Scientist: The target is alpha-1-acid glycoprotein 2 from Archelosauria: MVLGCMVAVLNLLPLLRANPLHCDFQVPQIPDNTTGSKLLGKWFYVAGASQFPLDWLEMTLIDNGYLQVDPNEQGQELFINQHISAMDECLTSNSTYFEVTVDHVTLIKNVQNRRTVGKLMNSSSEDILLIQIEIQKEKNYTGLYLYARNRPPSKVHLNELRNHAECLGLSEDKIVYAPWKKDPCPKEETKPSSSEDQEPPAAVTASFQGSL

The starting minibinder is: SIFEYLEALAKAPPTELNKKLAKKQIRHLKKYLKILQNDKDGDSPLIKEIIKIAKKYIKMLQKALKRHKEEIAKRQ

Backbone model:
């Protein structure tokens, strides 16, 4: 009986260590009572990498971007207002939020009955967000997004992104950095990138004043 | 996402299409397509798929502009 329990535990160890060689650092961030408050505010988009061609193309079109993270008075979720400058347009989206549980912080995006799920990964600093997104199609595609409190991010934080990308089989030349030379979108930008899954954030509607 | 934005732009009713904006986004996509086609790594499967995607969105916007022109002509 005890031997059978030990065998079952040992059989689970390979699954818990399914990371590639030298990649044990690839774990979700473990939240505590301060995690929600530490996520609030503005996070600048720094860089990304993706195995999914459509997402990679989007990353190459983004000139600048940021997240605004605000509390949800009704629940444990944190609202995310995403701002993107791309193709000479400023796009906003409010269909994304953080869900903080006892085990991890999940990023959730709901668009037209599609649910995209990501996890906040463990990182060396509270000044960055490293988000890993999974997309399930004919196979599983993985993407990485790096946000930071300040621009430019430190060399240590950029190395951290590269290490995560390497462990996912994404070479350094597949990492796309947002240009630093361009300013973020103006504070008055009004065009949402995803309006059909929009819960009622008045800011997006008010910004358009009756147009899409 | 940027592509949801481009799709919404293209799916507007023909009489409501923002013609100036559609033409602008076609220009951006064509400029980007030229860069990708001149890339030294242009033979990679990733770059080939991205070129196909860019061409798809260009064609989608061009069709929206054509339908807009045809609908305006019918109302005159």
């Amino acid at each position: 009986m005890v031997l059978g329990c030990m065998v079952a535990v040992l059989n689970l160890l390979p699954l818990l260590r399914a990371n590639p060689l030298h990649c044990d650092f690839q774990v979700p961030q473990i939240p505590d009572n301060t995690t929600g408050s530490k996520l609030l505010g503005k996070w600048f988009y720094v860089a990304g990498a993706s195995q999914f061609p459509l997402d990679w193309l989007e990353m190459t079109l983004i000139d600048n971007g940021y997240l605004q993270v605000d509390p949800n008075e009704q629940g444990q979720e944190l609202f995310i207002n995403q701002h993107i400058s791309a193709m000479d347009e400023c796009l906003t989206s409010n269909s994304t939020y953080f869900e903080v549980t006892v085990d991890h912080v999940t990023l959730i995006k709901n668009v037209q009955n599609r649910r995209t799920v990501g996890k906040l990964m463990n990182s060396s600093s509270e000044d960055i967000l490293l988000i890993q997104i999974e997309i399930q199609k004919e196979k599983n595609y993985t993407g990485l997004y790096l946000y930071a409190r300040n621009r430019p991010p430190s060399k240590v934080h950029l190395n951290e992104l590269r290490n995560h990308a390497e462990c996912l089989g994404l070479s350094e030349d597949k990492i796309v950095y947002a240009p630093w030379k361009k300013d973020p979108c103006p504070k008055e930008e009004t065009k949402p990138s995803s309006s059909e899954d929009q819960e009622p954030p008045a800011a997006v509607t008010a910004s358009f004043q009756g147009s899409l | 996402s940027i592509f949801e934005y481009l799709e919404a732009l293209a799916k507007a009713p023909p009489t409501e299409l923002n013609k100036k904006l559609a033409k602008k986004q076609i220009r951006h996509l064509k400029k980007y397509l030229k860069i990708l086609q001149n890339d030294k790594d242009g033979d990679s499967p990733l770059i080939k798929e991205i070129i196909k995607i860019a061409k798809k969105y260009i064609k989608m916007l061009q069709k929206a502009l054509k339908r807009h022109k045809e609908e305006i002509a019918k109302r005159q």

Colleague: Every structure and change in binding here is predicted, not measured.

Scientist: The first trial is S1M, at the binder's N-terminus, where serine only grazes target E58. Is it predicted to let the binder engage more strongly?

Colleague: Yes, more strongly, so it becomes the incumbent. M1 makes a backbone hydrogen bond to target E58 and rests against Q82, I84, L91, T92, S93 and G210. Covering the nonpolar strand residues I84 and L91 probably helps.

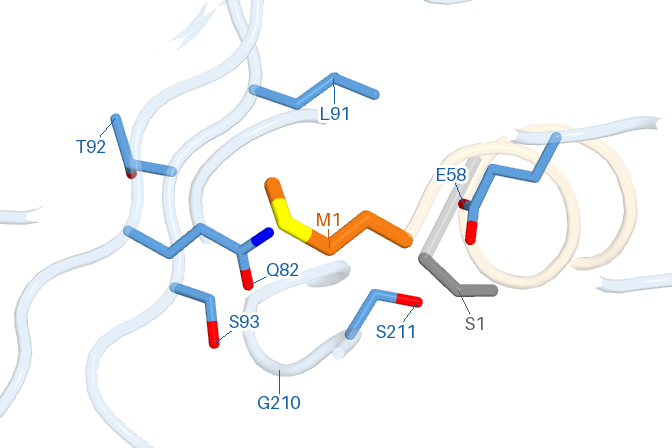
S1M, with the old side chain gray, the new one orange, and target residues including E58, Q82 and L91 blue. Throughout, dashed lines are the polar contacts of just the one model drawn; a bond that most other predictions lack is treated as absent in the text.

Scientist: M1V shortens the side chain covering that patch. Does predicted affinity rise or fall?

Colleague: Neither, so M1 stays. Valine keeps target E58, I84 and L91 and adds F208 and Q209. A smaller nonpolar group apparently suffices.

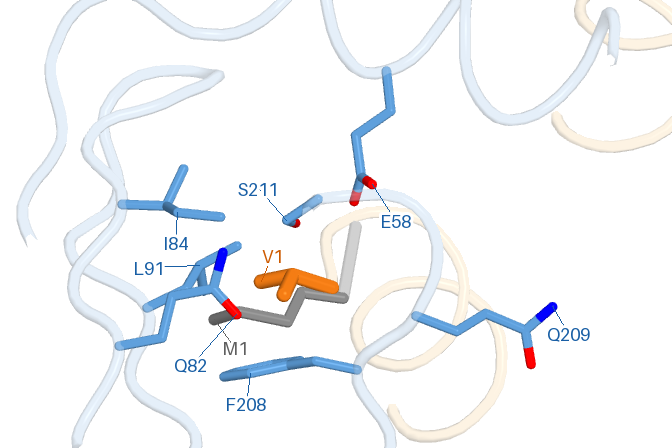
M1V with target E58, I84, L91, F208 and Q209.

Scientist: Binder I50, in helix 3, lies against target P53, W56 and L57. Tell me whether I50A affects binding.

Colleague: It seems to: predicted binding improves, and the swap is kept. Alanine touches only target W56, which binder L36 now reaches too. Less bulk may let the helices settle around the tryptophan.

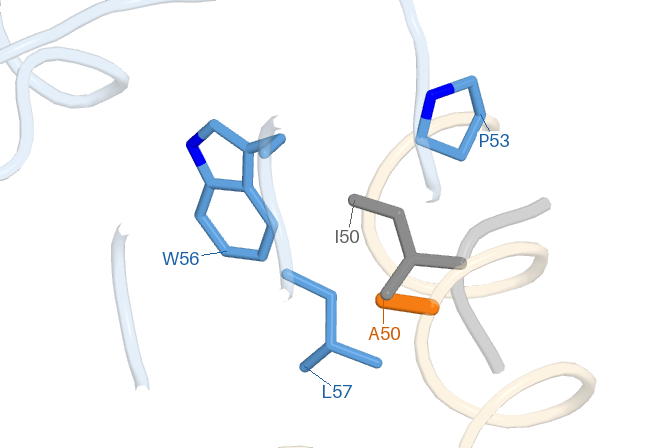
I50A with target P53, W56 and L57.

Scientist: In the same helix, L46 meets target P53, W56 and K174. Will L46K strengthen the modelled engagement?

Colleague: No, it weakens it. Lysine keeps target W56 and hydrogen-bonds to the S50 backbone, but loses P53 and K174. A positive charge probably suits this nonpolar patch beside another lysine poorly.

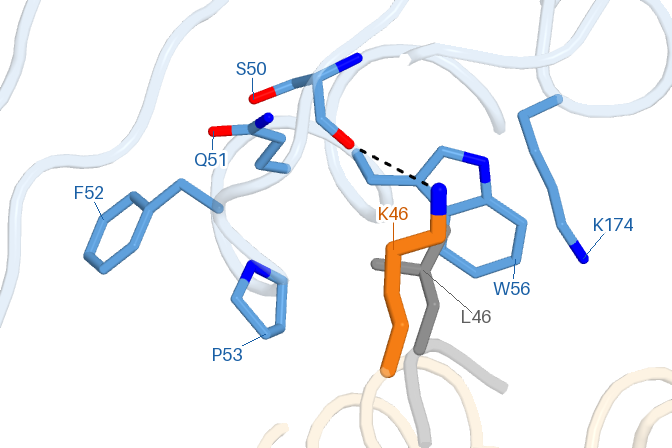
L46K with target S50, P53, W56 and K174.

Scientist: M1K replaces the methionine lying across the target's strands. Does this variant lose or gain affinity against the incumbent?

Colleague: It is predicted to lose affinity. Lysine retains target E58, I84 and S93 but gives up Q82, L91 and T92. Its charged tip is likely harder to bury than methionine or valine.

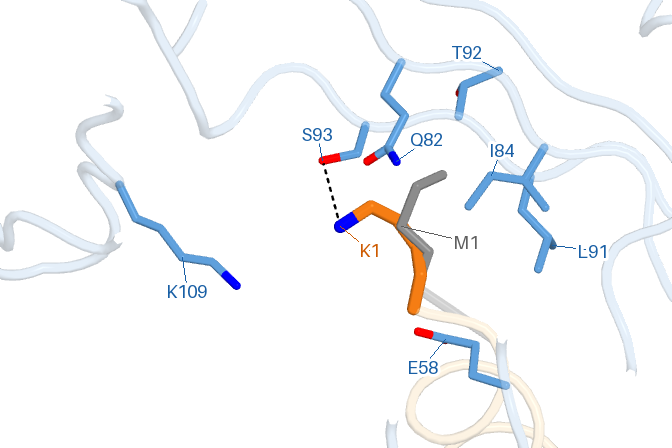
M1K with target E58, I84, L91 and S93.

Scientist: Binder A54, in helix 3, just brushes target L57. Tell me whether A54T changes predicted binding.

Colleague: It doesn't appear to, so alanine stays. Threonine makes the same glancing contact, and its extra atoms seem to find nothing useful.

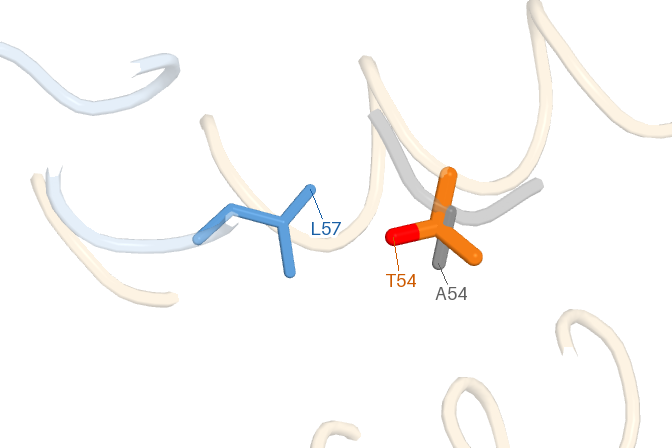
A54T with target L57.

Scientist: I2, in binder helix 1, nestles among target E58, L61, I84 and A86. Is I2V expected to engage more strongly?

Colleague: No, about as strongly, and I2 remains. Valine keeps only its packing and backbone hydrogen bond with target E58, while binder H28 gains contact with target D88. The lost contacts may be dispensable or offset.

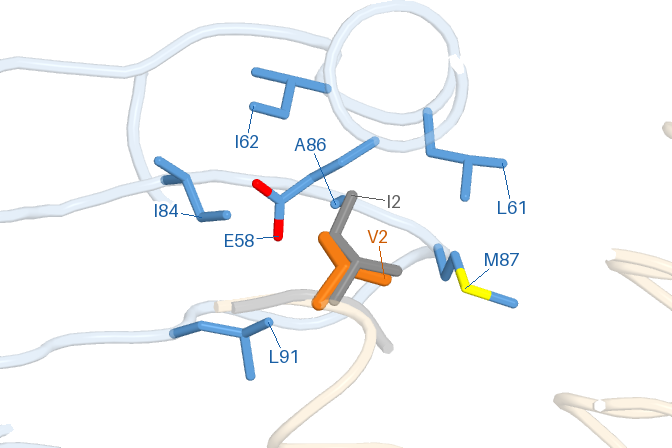
I2V with target E58, L61, I84 and A86.

Scientist: E7, also in helix 1, has no lasting target contact. Does E7D gain or lose predicted affinity?

Colleague: Neither, so the incumbent stands. Aspartate finds no steady partner either, and keeping the charge presumably leaves little changed.

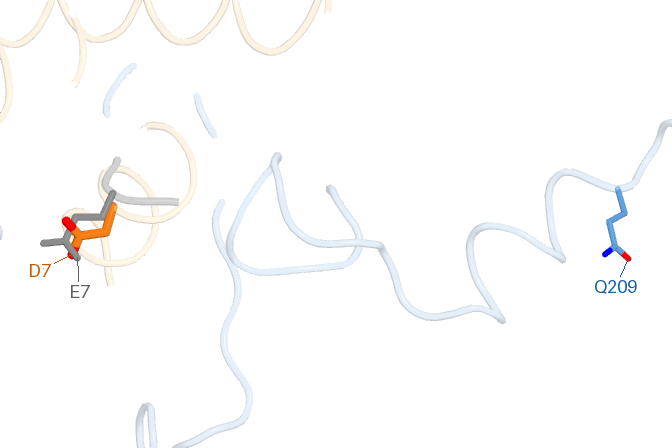
E7D with target Q209.

Scientist: Binder A50 sits against target W56. Tell me whether A50M affects binding.

Colleague: It seems to: computed binding weakens. Methionine reaches target P53, W56 and L57, as isoleucine does, and binder L36 loses its hold on W56. Both larger residues touch more yet fare worse, which suggests crowding.

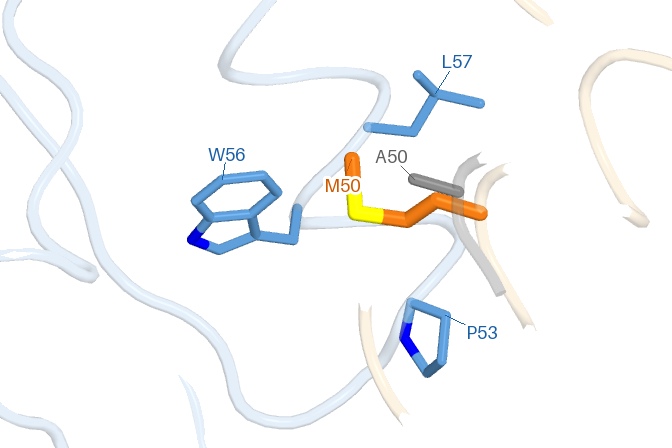
A50M with target P53, W56 and L57.

Scientist: L21, in binder helix 2, skims target E89. Will L21A give stronger predicted engagement?

Colleague: No, about the same, so leucine stays. Alanine has no persistent contact, while binder Y5 and K24 gain hydrogen bonds to target E89 and the D88 backbone, respectively. The leucine probably contributes little.

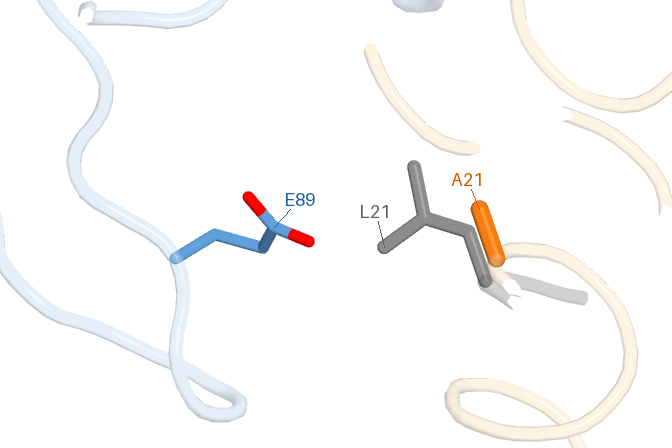
L21A with target E89.

Scientist: Further along helix 2, Y32 leans on target T60 and L61. Does Y32S lose or gain affinity?

Colleague: Neither is predicted, and the swap is set aside. Serine scarcely reaches target L57 and L61, so the aromatic ring seems to offer little net benefit.

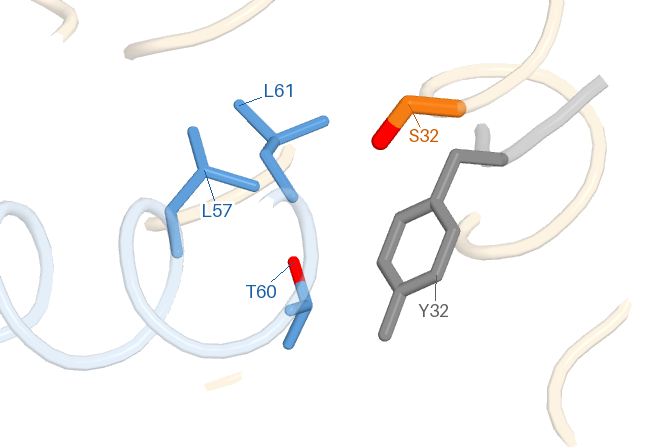
Y32S with target L57, T60 and L61.

Scientist: Binder E4, in helix 1, lightly touches target V111. Tell me whether the charge reversal E4K alters modelled binding.

Colleague: It doesn't appear to, so E4 stays. Lysine only grazes target Q112 and F208, suggesting that the sign of the charge matters little here.

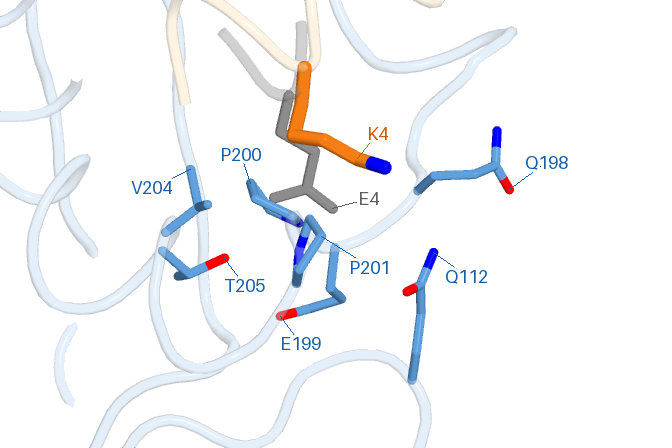
E4K with target Q112, Q198 and E199.

Scientist: Y32R replaces the ring resting on target T60 and L61. Will the binder engage more strongly?

Colleague: Yes, the prediction is stronger binding, making this the incumbent. Arginine lies along target L57, T60 and L61 and hydrogen-bonds to the T60 backbone. Binder K24 and H28 also gain hydrogen bonds to the target backbone at D88 and M87. A long stem with a polar tip may combine packing and bonding better than tyrosine or serine.

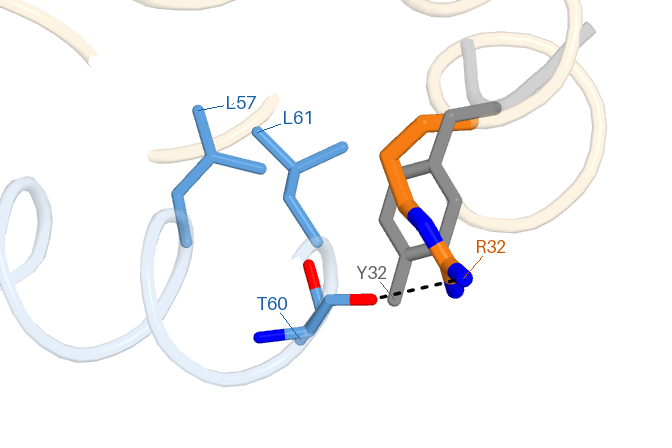
Y32R with target L57, T60 and L61.

Scientist: Binder L21 now presses against target E89. Does L21V raise or lower predicted affinity?

Colleague: Neither, so L21 is retained. Valine hardly reaches that glutamate, and as with alanine, the contact looks expendable.

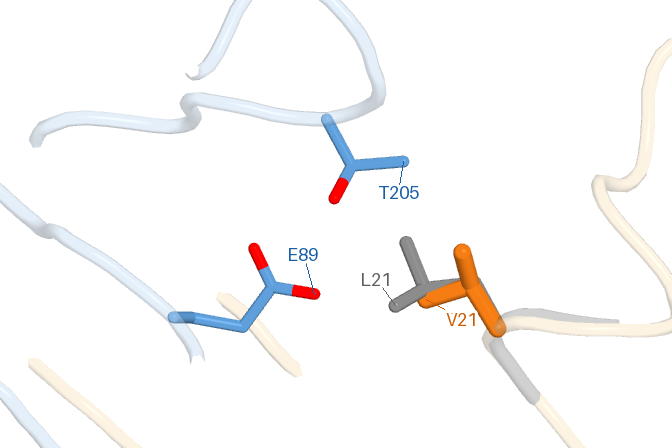
L21V with target E89 and T205.

Scientist: In the incumbent, E4 rests on target V111. Tell me whether E4S affects binding.

Colleague: It seems to: predicted binding weakens, and the binder shifts position. Serine makes a backbone hydrogen bond to target E58, while binder M1 loses its own, along with target I84 and L91. New contacts from M1 and I2 to target Y145, K109 and I133 apparently fail to compensate. A long side chain, glutamate or lysine, may help preserve the alignment, though the contacts don't show how.

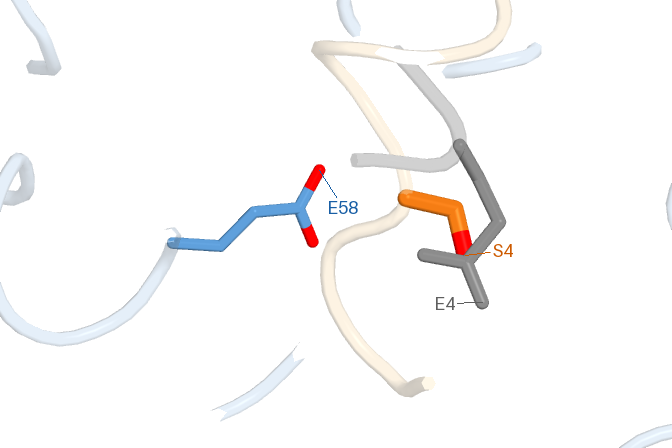
E4S with target E58, the old binder laid onto the new pose.

Scientist: Which design is best overall?

Colleague: S1M/Y32R/I50A, predicted to bind far better than the start, with a confidently modelled interface: MIFEYLEALAKAPPTELNKKLAKKQIRHLKKRLKILQNDKDGDSPLIKEAIKIAKKYIKMLQKALKRHKEEIAKRQ

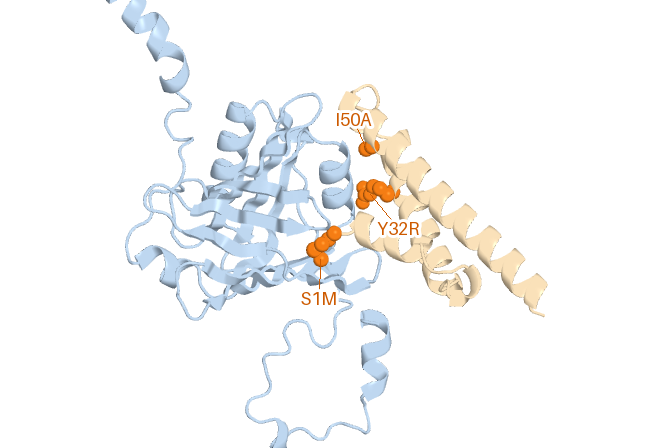
The final complex, with the target pale blue, the binder pale orange and the S1M/Y32R/I50A side chains as orange spheres.

Scientist: What does this target want from a binder?

Colleague: The predictions favor a nonpolar residue at binder position 1, covering target I84 and L91, with the backbone of positions 1 and 2 bonded to target E58. Beside them, binder F3 covers target L54, L57 and L61.

In helix 2, they favor arginine at 32, reaching the target's T60 backbone. Binder K24, Q25 and H28 supply polar contacts to target M87, D88 and E89, although no swap tests them. In helix 3, they favor leucine at 46 and a small residue at 50, apparently leaving room for target W56.

They disfavor lysine at binder positions 1 and 46, bulk at 50 and serine at 4, while the swaps tried at 2, 7, 21 and 54 make little difference.